# Nanobody design against a Bacillota four-helix bundle

The target is a four-helix bundle protein from Bacillota, and the sequence used may be just one domain of it.

Target sequence: MSESLVIKDFRTLKVWQKANALEQEIGELVKGFPSHEQYRLTDQLIRASRSIGANIAEGNTQLFVKRELFHANSALGSAGECRNHLLTAYQNDYINREQYDAFDKKLIEIIKMLFGYIKVLKSNSDNESDAATNW

The binder is a 120-residue nanobody (VHH). Residues are numbered sequentially along each chain, without an antibody numbering scheme.

Starting design: QVQLQESGGGLVQAGGSLRLSCAASGSPPFLFNMGWYRQAPGKEREFVAGIVGFGDTKYADSVKGRFTISRDNDTVYLQMNSLKPEDTAVYYCAADSNVRDSPDFDFDYWGQGTQVTVSS

The predicted pose of the binder on its target:
Amino acid sequence: MSESLVIKDFRTLKVWQKANALEQEIGELVKGFPSHEQYRLTDQLIRASRSIGANIAEGNTQLFVKRELFHANSALGSAGECRNHLLTAYQNDYINREQYDAFDKKLIEIIKMLFGYIKVLKSNSDNESDAATNW
Amino acid sequence: QVQLQESGGGLVQAGGSLRLSCAASGSPPFLFNMGWYRQAPGKEREFVAGIVGFGDTKYADSVKGRFTISRDNDTVYLQMNSLKPEDTAVYYCAADSNVRDSPDFDFDYWGQGTQVTVSS
């Protein structure tokens, strides 16, 4: 059967919902960072956190599974970058151990869900009999 | 195919505790949600607890504060404290691999169940 050409709603994706919730929580967390970090660590962490959901949404809009996989993998990279910046915040005493552990656990959850999402995408690609022409 | 196997059921006195475990095997797909249902004799199966991904938990009102669901990869646990005779039921582990959210848990995989009996 041919693939449907419909507008997908990335907001129904469980992994996007988790990424979006984390993005909002990071937005609140960074309000406690010192002002000299505003265009440094704060900016980097906000951008990395926003990129997780953005890449999921961009990928889910794609027509081809290979492109969706590429963007899902980019979201995975952004989640890893978030983990790095949160560790830096902890090492500089901008957040305490409880905050660091809580946010790192959420990022690990997102990473595991991204693994699961990618696995489903690969499974769907393997099961399709679409005869799309190579260009 | 996916097999869910419960363990940890048994007979316990009222006020006691039990910990149920459920492990997935058979090369399962990624399990996005996991949870527990129960069915007492002559009653319909009812939701007990669920975990979305690895963090967000939901509980039936009848068990809030007494039961705790937790998860480690493809293994889900139910810590049951302050047990009451009304908790007597067969407890079923459940899981799904749906990438998209839905209003209710829509579990694809079910265990065989484990008996929990709470004596007064």

The site spans two helical stretches of the target, around Thr12 to Lys18 and Lys105 to Val120, with nearby loop residues. All structures and binding effects here are computed judgments of a modelled interface, not measurements. Each variant is built on and compared with the template, the best design so far. The starting design has no reliable pose on the target.

## V99A and D101N

Mutating CDR3 with V99A and D101N gives a variant that ranks lower. One mutation trims a hydrophobic side chain and the other removes a negative charge. Neither design docks convincingly, so contacts cannot explain the drop.

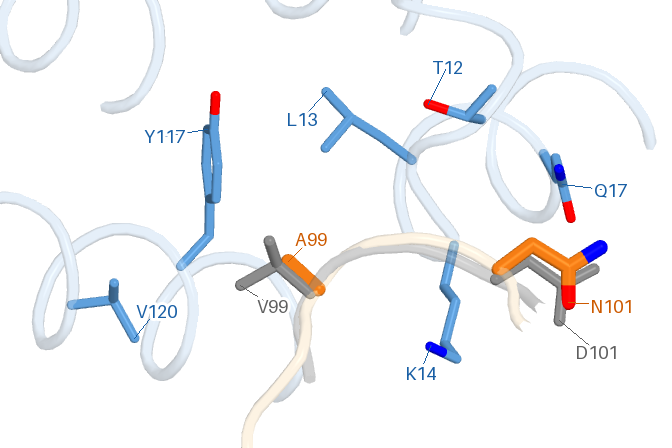
V99A and D101N with target Thr12, Leu13, Lys14, Gln17, Tyr117 and Val120; close-ups show old side chains in gray, new ones in orange and target residues in blue. Dashes in these pictures mark polar contacts in a single prediction; a bond that most other predictions lack is treated as absent in the text.

## V99I and R100F

The CDR3 pair V99I and R100F underperforms in silico. The loop becomes more hydrophobic and loses a positive charge, but the pose remains too uncertain to suggest a cause.

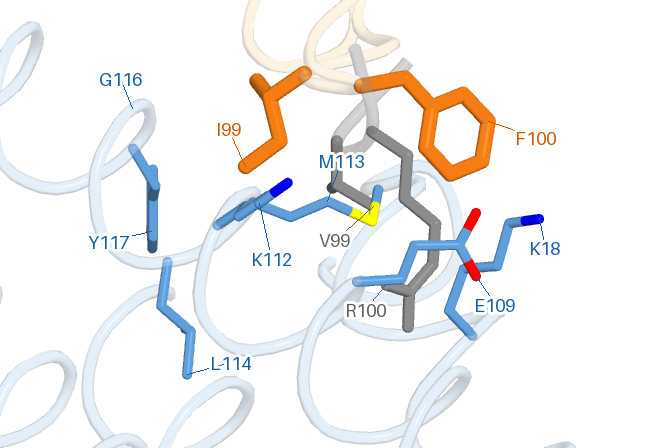
V99I and R100F, with the old binder laid onto the new pose, near target Lys18, Glu109, Lys112, Met113 and Tyr117.

## G53F and V99I

With G53F in CDR2 and V99I in CDR3, the ranking is essentially unchanged, although a pose now emerges. Phe53 lies against target Lys112 and Met113. Ile99 sits among target Leu13, Tyr117 and Val120, and forms a backbone-to-backbone hydrogen bond with Lys14. The starting design stays as the template.

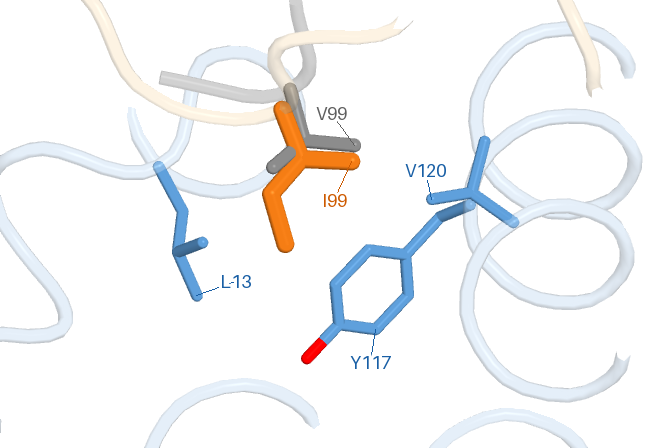
V99I with target Leu13, Tyr117 and Val120.

## P28E

The CDR1 mutation P28E is predicted to improve binding. The proline version has no dependable pose, whereas Glu28 can be placed, just grazing target Lys119. So faint a contact explains little, though a freer backbone or a negative charge near a lysine-rich surface may help. P28E enters the template.

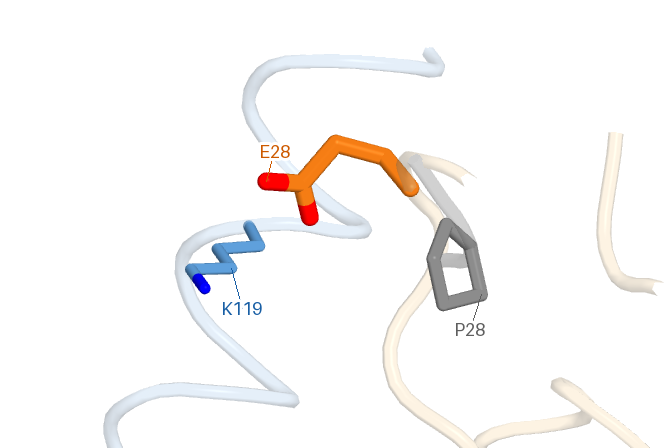
P28E with target Lys119.

## G55F

G55F, in CDR2, outperforms the template in silico by a wide margin. Gly55 only brushes target Lys18, while Phe55 rests against target Lys105 and Glu109. Both have nonpolar methylene groups behind their charged tips, and covering these with a ring plausibly accounts for the gain. The template now carries P28E and G55F.

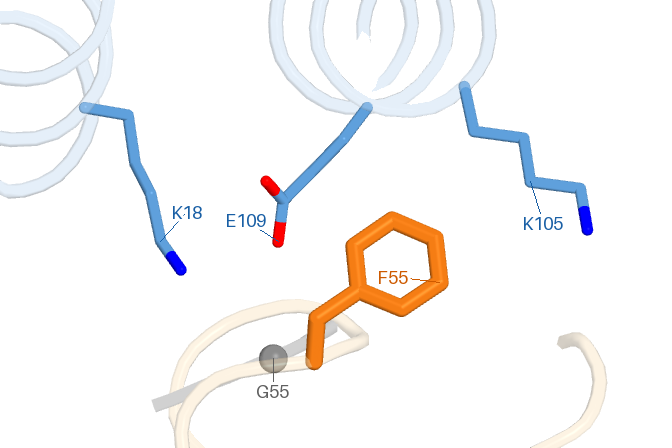
G55F with target Lys18, Lys105 and Glu109.

## F55K and D56Y

For F55K with D56Y, both in CDR2, the predicted effect is strongly negative. In the template, Phe55 covers target Lys105 and Glu109, and Asp56 forms a salt bridge with target Lys18. The variant gives up both the ring at 55 and the acid at 56, and can no longer be placed reliably. Either mutation could be responsible.

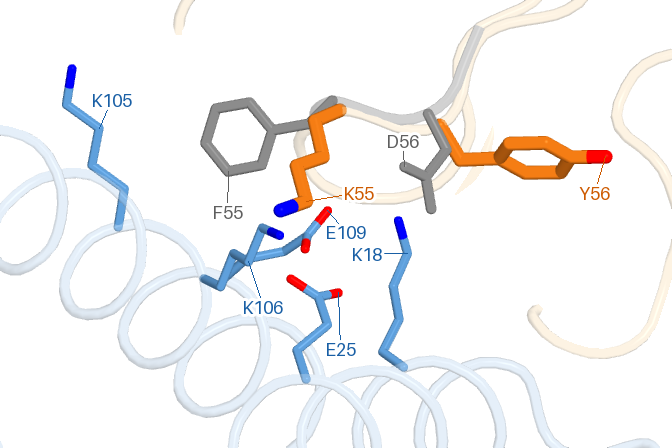
F55K and D56Y, laid onto the earlier design's pose, near target Lys18, Glu25, Lys105, Lys106 and Glu109.

## V99Y

V99Y in CDR3 ranks lower than the template. Like valine, tyrosine contacts target Leu13, Tyr117 and Val120 and keeps the backbone bond to Lys14.

The differences lie nearby. Binder Asp96 loses its salt bridge with target Lys14, and binder Arg100 loses its hydrogen bond to the backbone of target Asp9. Lys14 gains a contact with binder Val52, and its packing against binder Asn33 becomes a hydrogen bond. The larger ring may fit only by disturbing its neighbors.

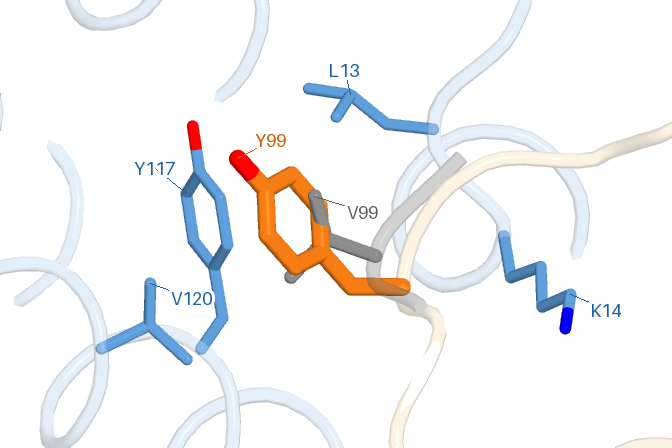
V99Y with target Leu13, Lys14, Tyr117 and Val120.

## N33Y

In CDR1, N33Y is predicted to impair binding. Asn33 nestles against target Lys14, which Tyr33 hardly reaches despite its size. Binder Arg100 gains a backbone hydrogen bond to Lys14, but binder Phe54 stops packing against target Glu109, and framework Asn73 loses its hydrogen bond to target Lys112. This suggests that bulk here shifts the nanobody on the site.

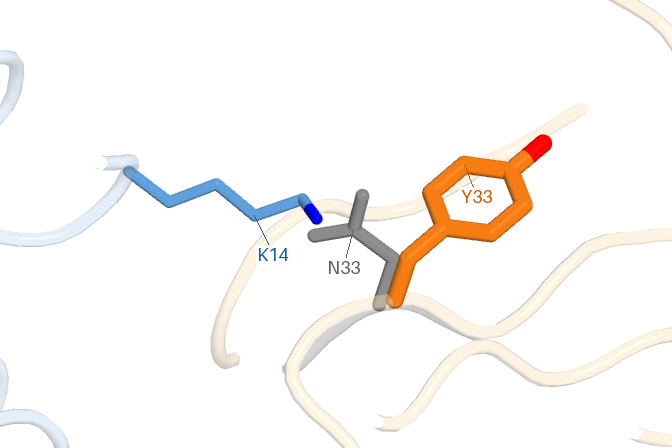
N33Y with target Lys14.

## F55D and V99I

Combining F55D in CDR2 with V99I in CDR3 sends the variant far down the ranking. Ile99 reproduces valine's contacts, and binder Val52 gains one with target Lys14. Asp55 gives up the ring's packing and brings a negative charge close to target Glu109. It does form a salt bridge with target Lys18, but binder Asp56 loses its own. Position 55 is therefore the likelier cause, though neither mutation is tested alone.

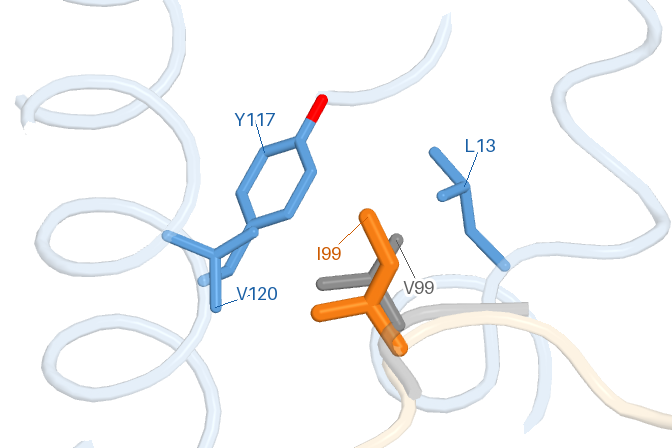
V99I with target Leu13, Tyr117 and Val120.

## N33E and F54G

N33E in CDR1 together with F54G in CDR2 underperforms heavily in silico. Glu33 trades packing against target Lys14 for a salt bridge with it. Gly54 retains the backbone hydrogen bond to target Glu109 but has no side chain to cover Glu109 and Lys112. The lost ring may outweigh the new charge pair, or glutamate may itself fit poorly.

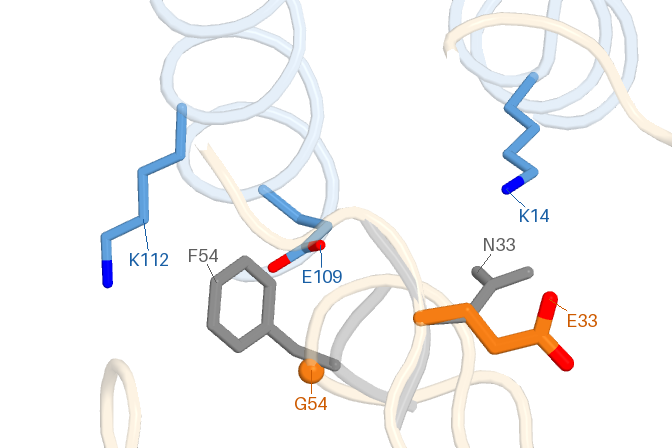
N33E and F54G with target Lys14, Glu109 and Lys112.

## N33Y and V52D

Pairing N33Y in CDR1 with V52D in CDR2 is predicted to impair binding severely. In the template, Asn33 lies against target Lys14 and the Val52 backbone hydrogen-bonds to target Lys18, but the variant has no trustworthy pose. N33Y alone costs less, so the aspartate probably adds to the damage, perhaps by placing charge where a nonpolar side chain is needed.

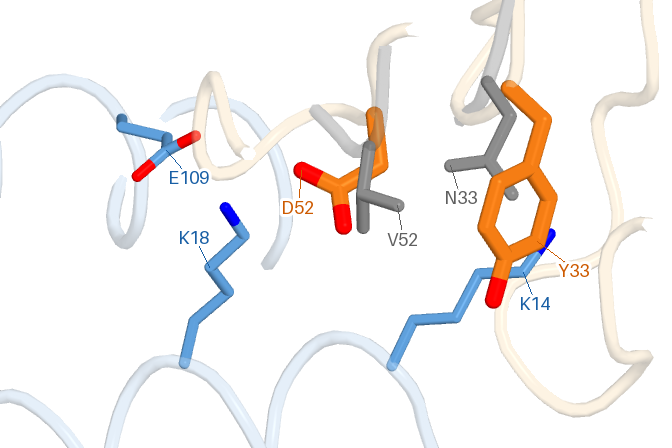
N33Y and V52D, laid onto the earlier design's pose, near target Lys14, Lys18 and Glu109.

## D101L

The predicted effect of D101L in CDR3 is neutral. Leucine keeps the backbone-to-backbone hydrogen bond with target Thr12 and the packing against Thr12, Lys14 and Gln17. It loses aspartate's hydrogen bond to Gln17, which appears dispensable. The template keeps Asp101.

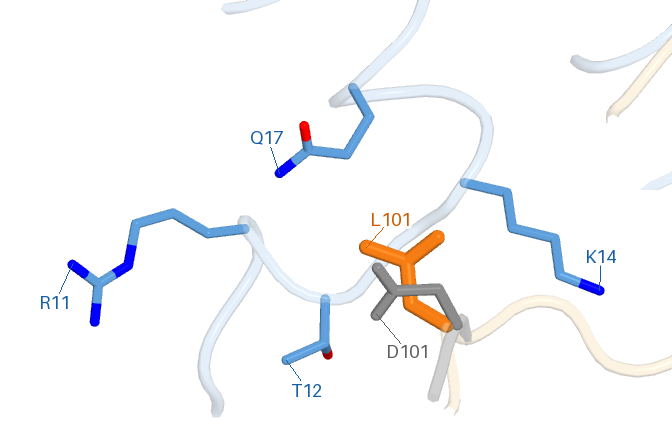
D101L with target Arg11, Thr12, Lys14 and Gln17.

## D56N

The CDR2 variant D56N ranks lower. The salt bridge from Asp56 to target Lys18 becomes a hydrogen bond from Asn56. Because the side chains are nearly the same shape, the charge is probably what matters.

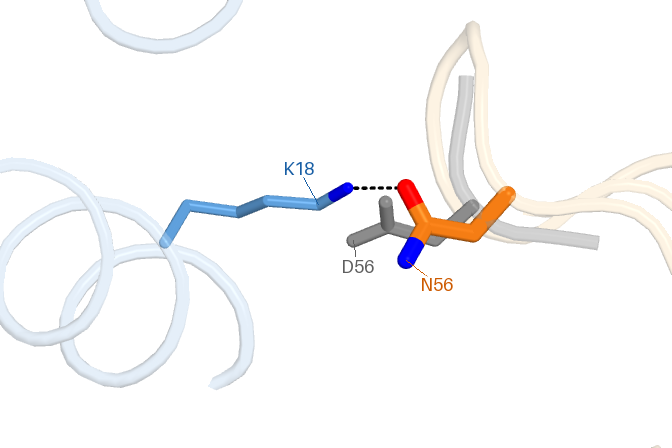
D56N with target Lys18.

## V52I and D101Q

With V52I in CDR2 and D101Q in CDR3, the predicted effect is positive. Ile52 keeps valine's backbone hydrogen bond to target Lys18. Gln101 retains the backbone bond to target Thr12 and the packing against Lys14, but no longer packs against Thr12 or contacts Gln17. These contacts do not explain the gain, and neither mutation can be credited separately. Both enter the template.

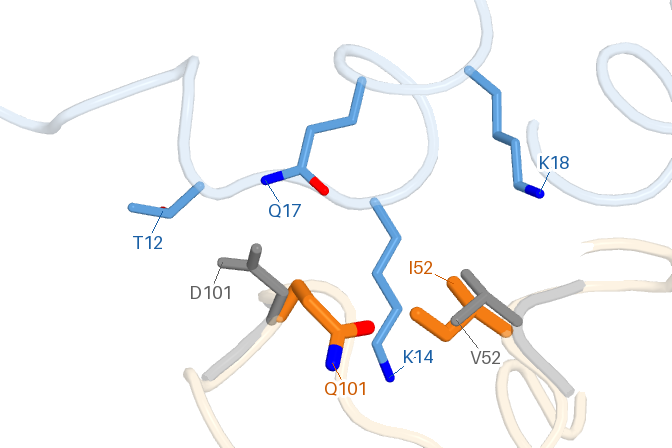
V52I and D101Q with target Thr12, Lys14, Gln17 and Lys18.

## F32V and F54N

F32V in CDR1 plus F54N in CDR2 ranks far lower. In the template, Phe32 lies against target Lys14, Met113 and Gly116, while Phe54 covers target Glu109 and Lys112. With both rings gone, the pose becomes uncertain. Lost packing is the likely reason, though each ring's share is unknown.

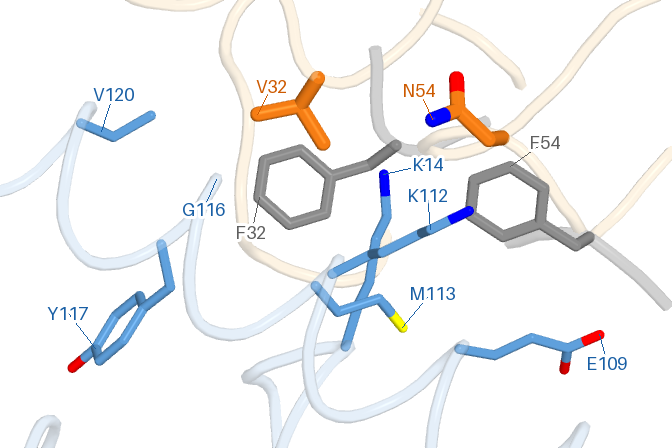
F32V and F54N with target Lys14, Glu109, Lys112, Met113, Gly116, Tyr117 and Val120.

## The resulting design

The best design carries P28E, V52I, G55F and D101Q. It ranks far higher than the start, and its interface is predicted with confidence.

Final sequence: QVQLQESGGGLVQAGGSLRLSCAASGSEPFLFNMGWYRQAPGKEREFVAGIIGFFDTKYADSVKGRFTISRDNDTVYLQMNSLKPEDTAVYYCAADSNVRQSPDFDFDYWGQGTQVTVSS

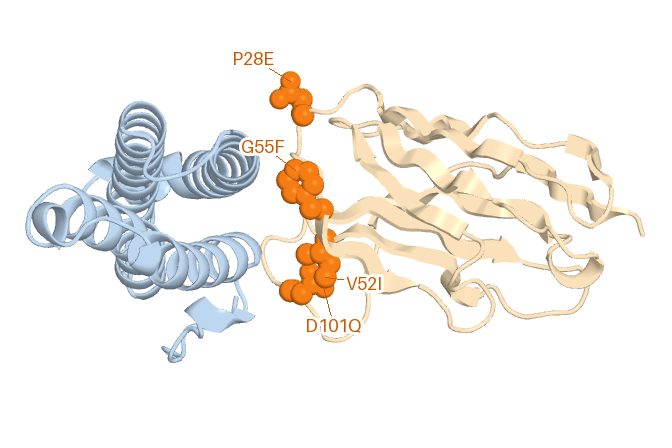
The final complex, with the target in pale blue, the binder in pale orange and side chains that differ from the start as orange spheres.

## What this target wants from a binder

The predictions favor aromatic rings along the target helix from Lys105 to Gly116. Binder Phe55 has the clearest support, and Phe30, Phe32 and Phe54 extend the packing, though Phe30 is never varied. Every variant that removes one of these rings ranks far lower, always with a second mutation present.

Charge is favored in specific places. Binder Asp56 pairs with target Lys18 and outranks its neutral counterpart, while binder Asp96 pairs with target Lys14. Glutamate outranks proline at binder position 28, where the final backbone hydrogen-bonds to target Lys119.

In CDR3, the models favor a compact hydrophobic residue at 99 against target Leu13, Tyr117 and Val120. Backbone hydrogen bonds from 98, 99 and 101 hold the loop along target Thr12 and Lys14, and binder Arg100 reaches Asp9, Thr12 and Leu13. Position 101 accepts varied side chains, while 52 appears to suit valine or isoleucine.

The predictions argue against tyrosine at binder positions 33 and 99 and against neutralizing Asp56. On the evidence of paired mutations, they also disfavor charge at 55 and aspartate at 52.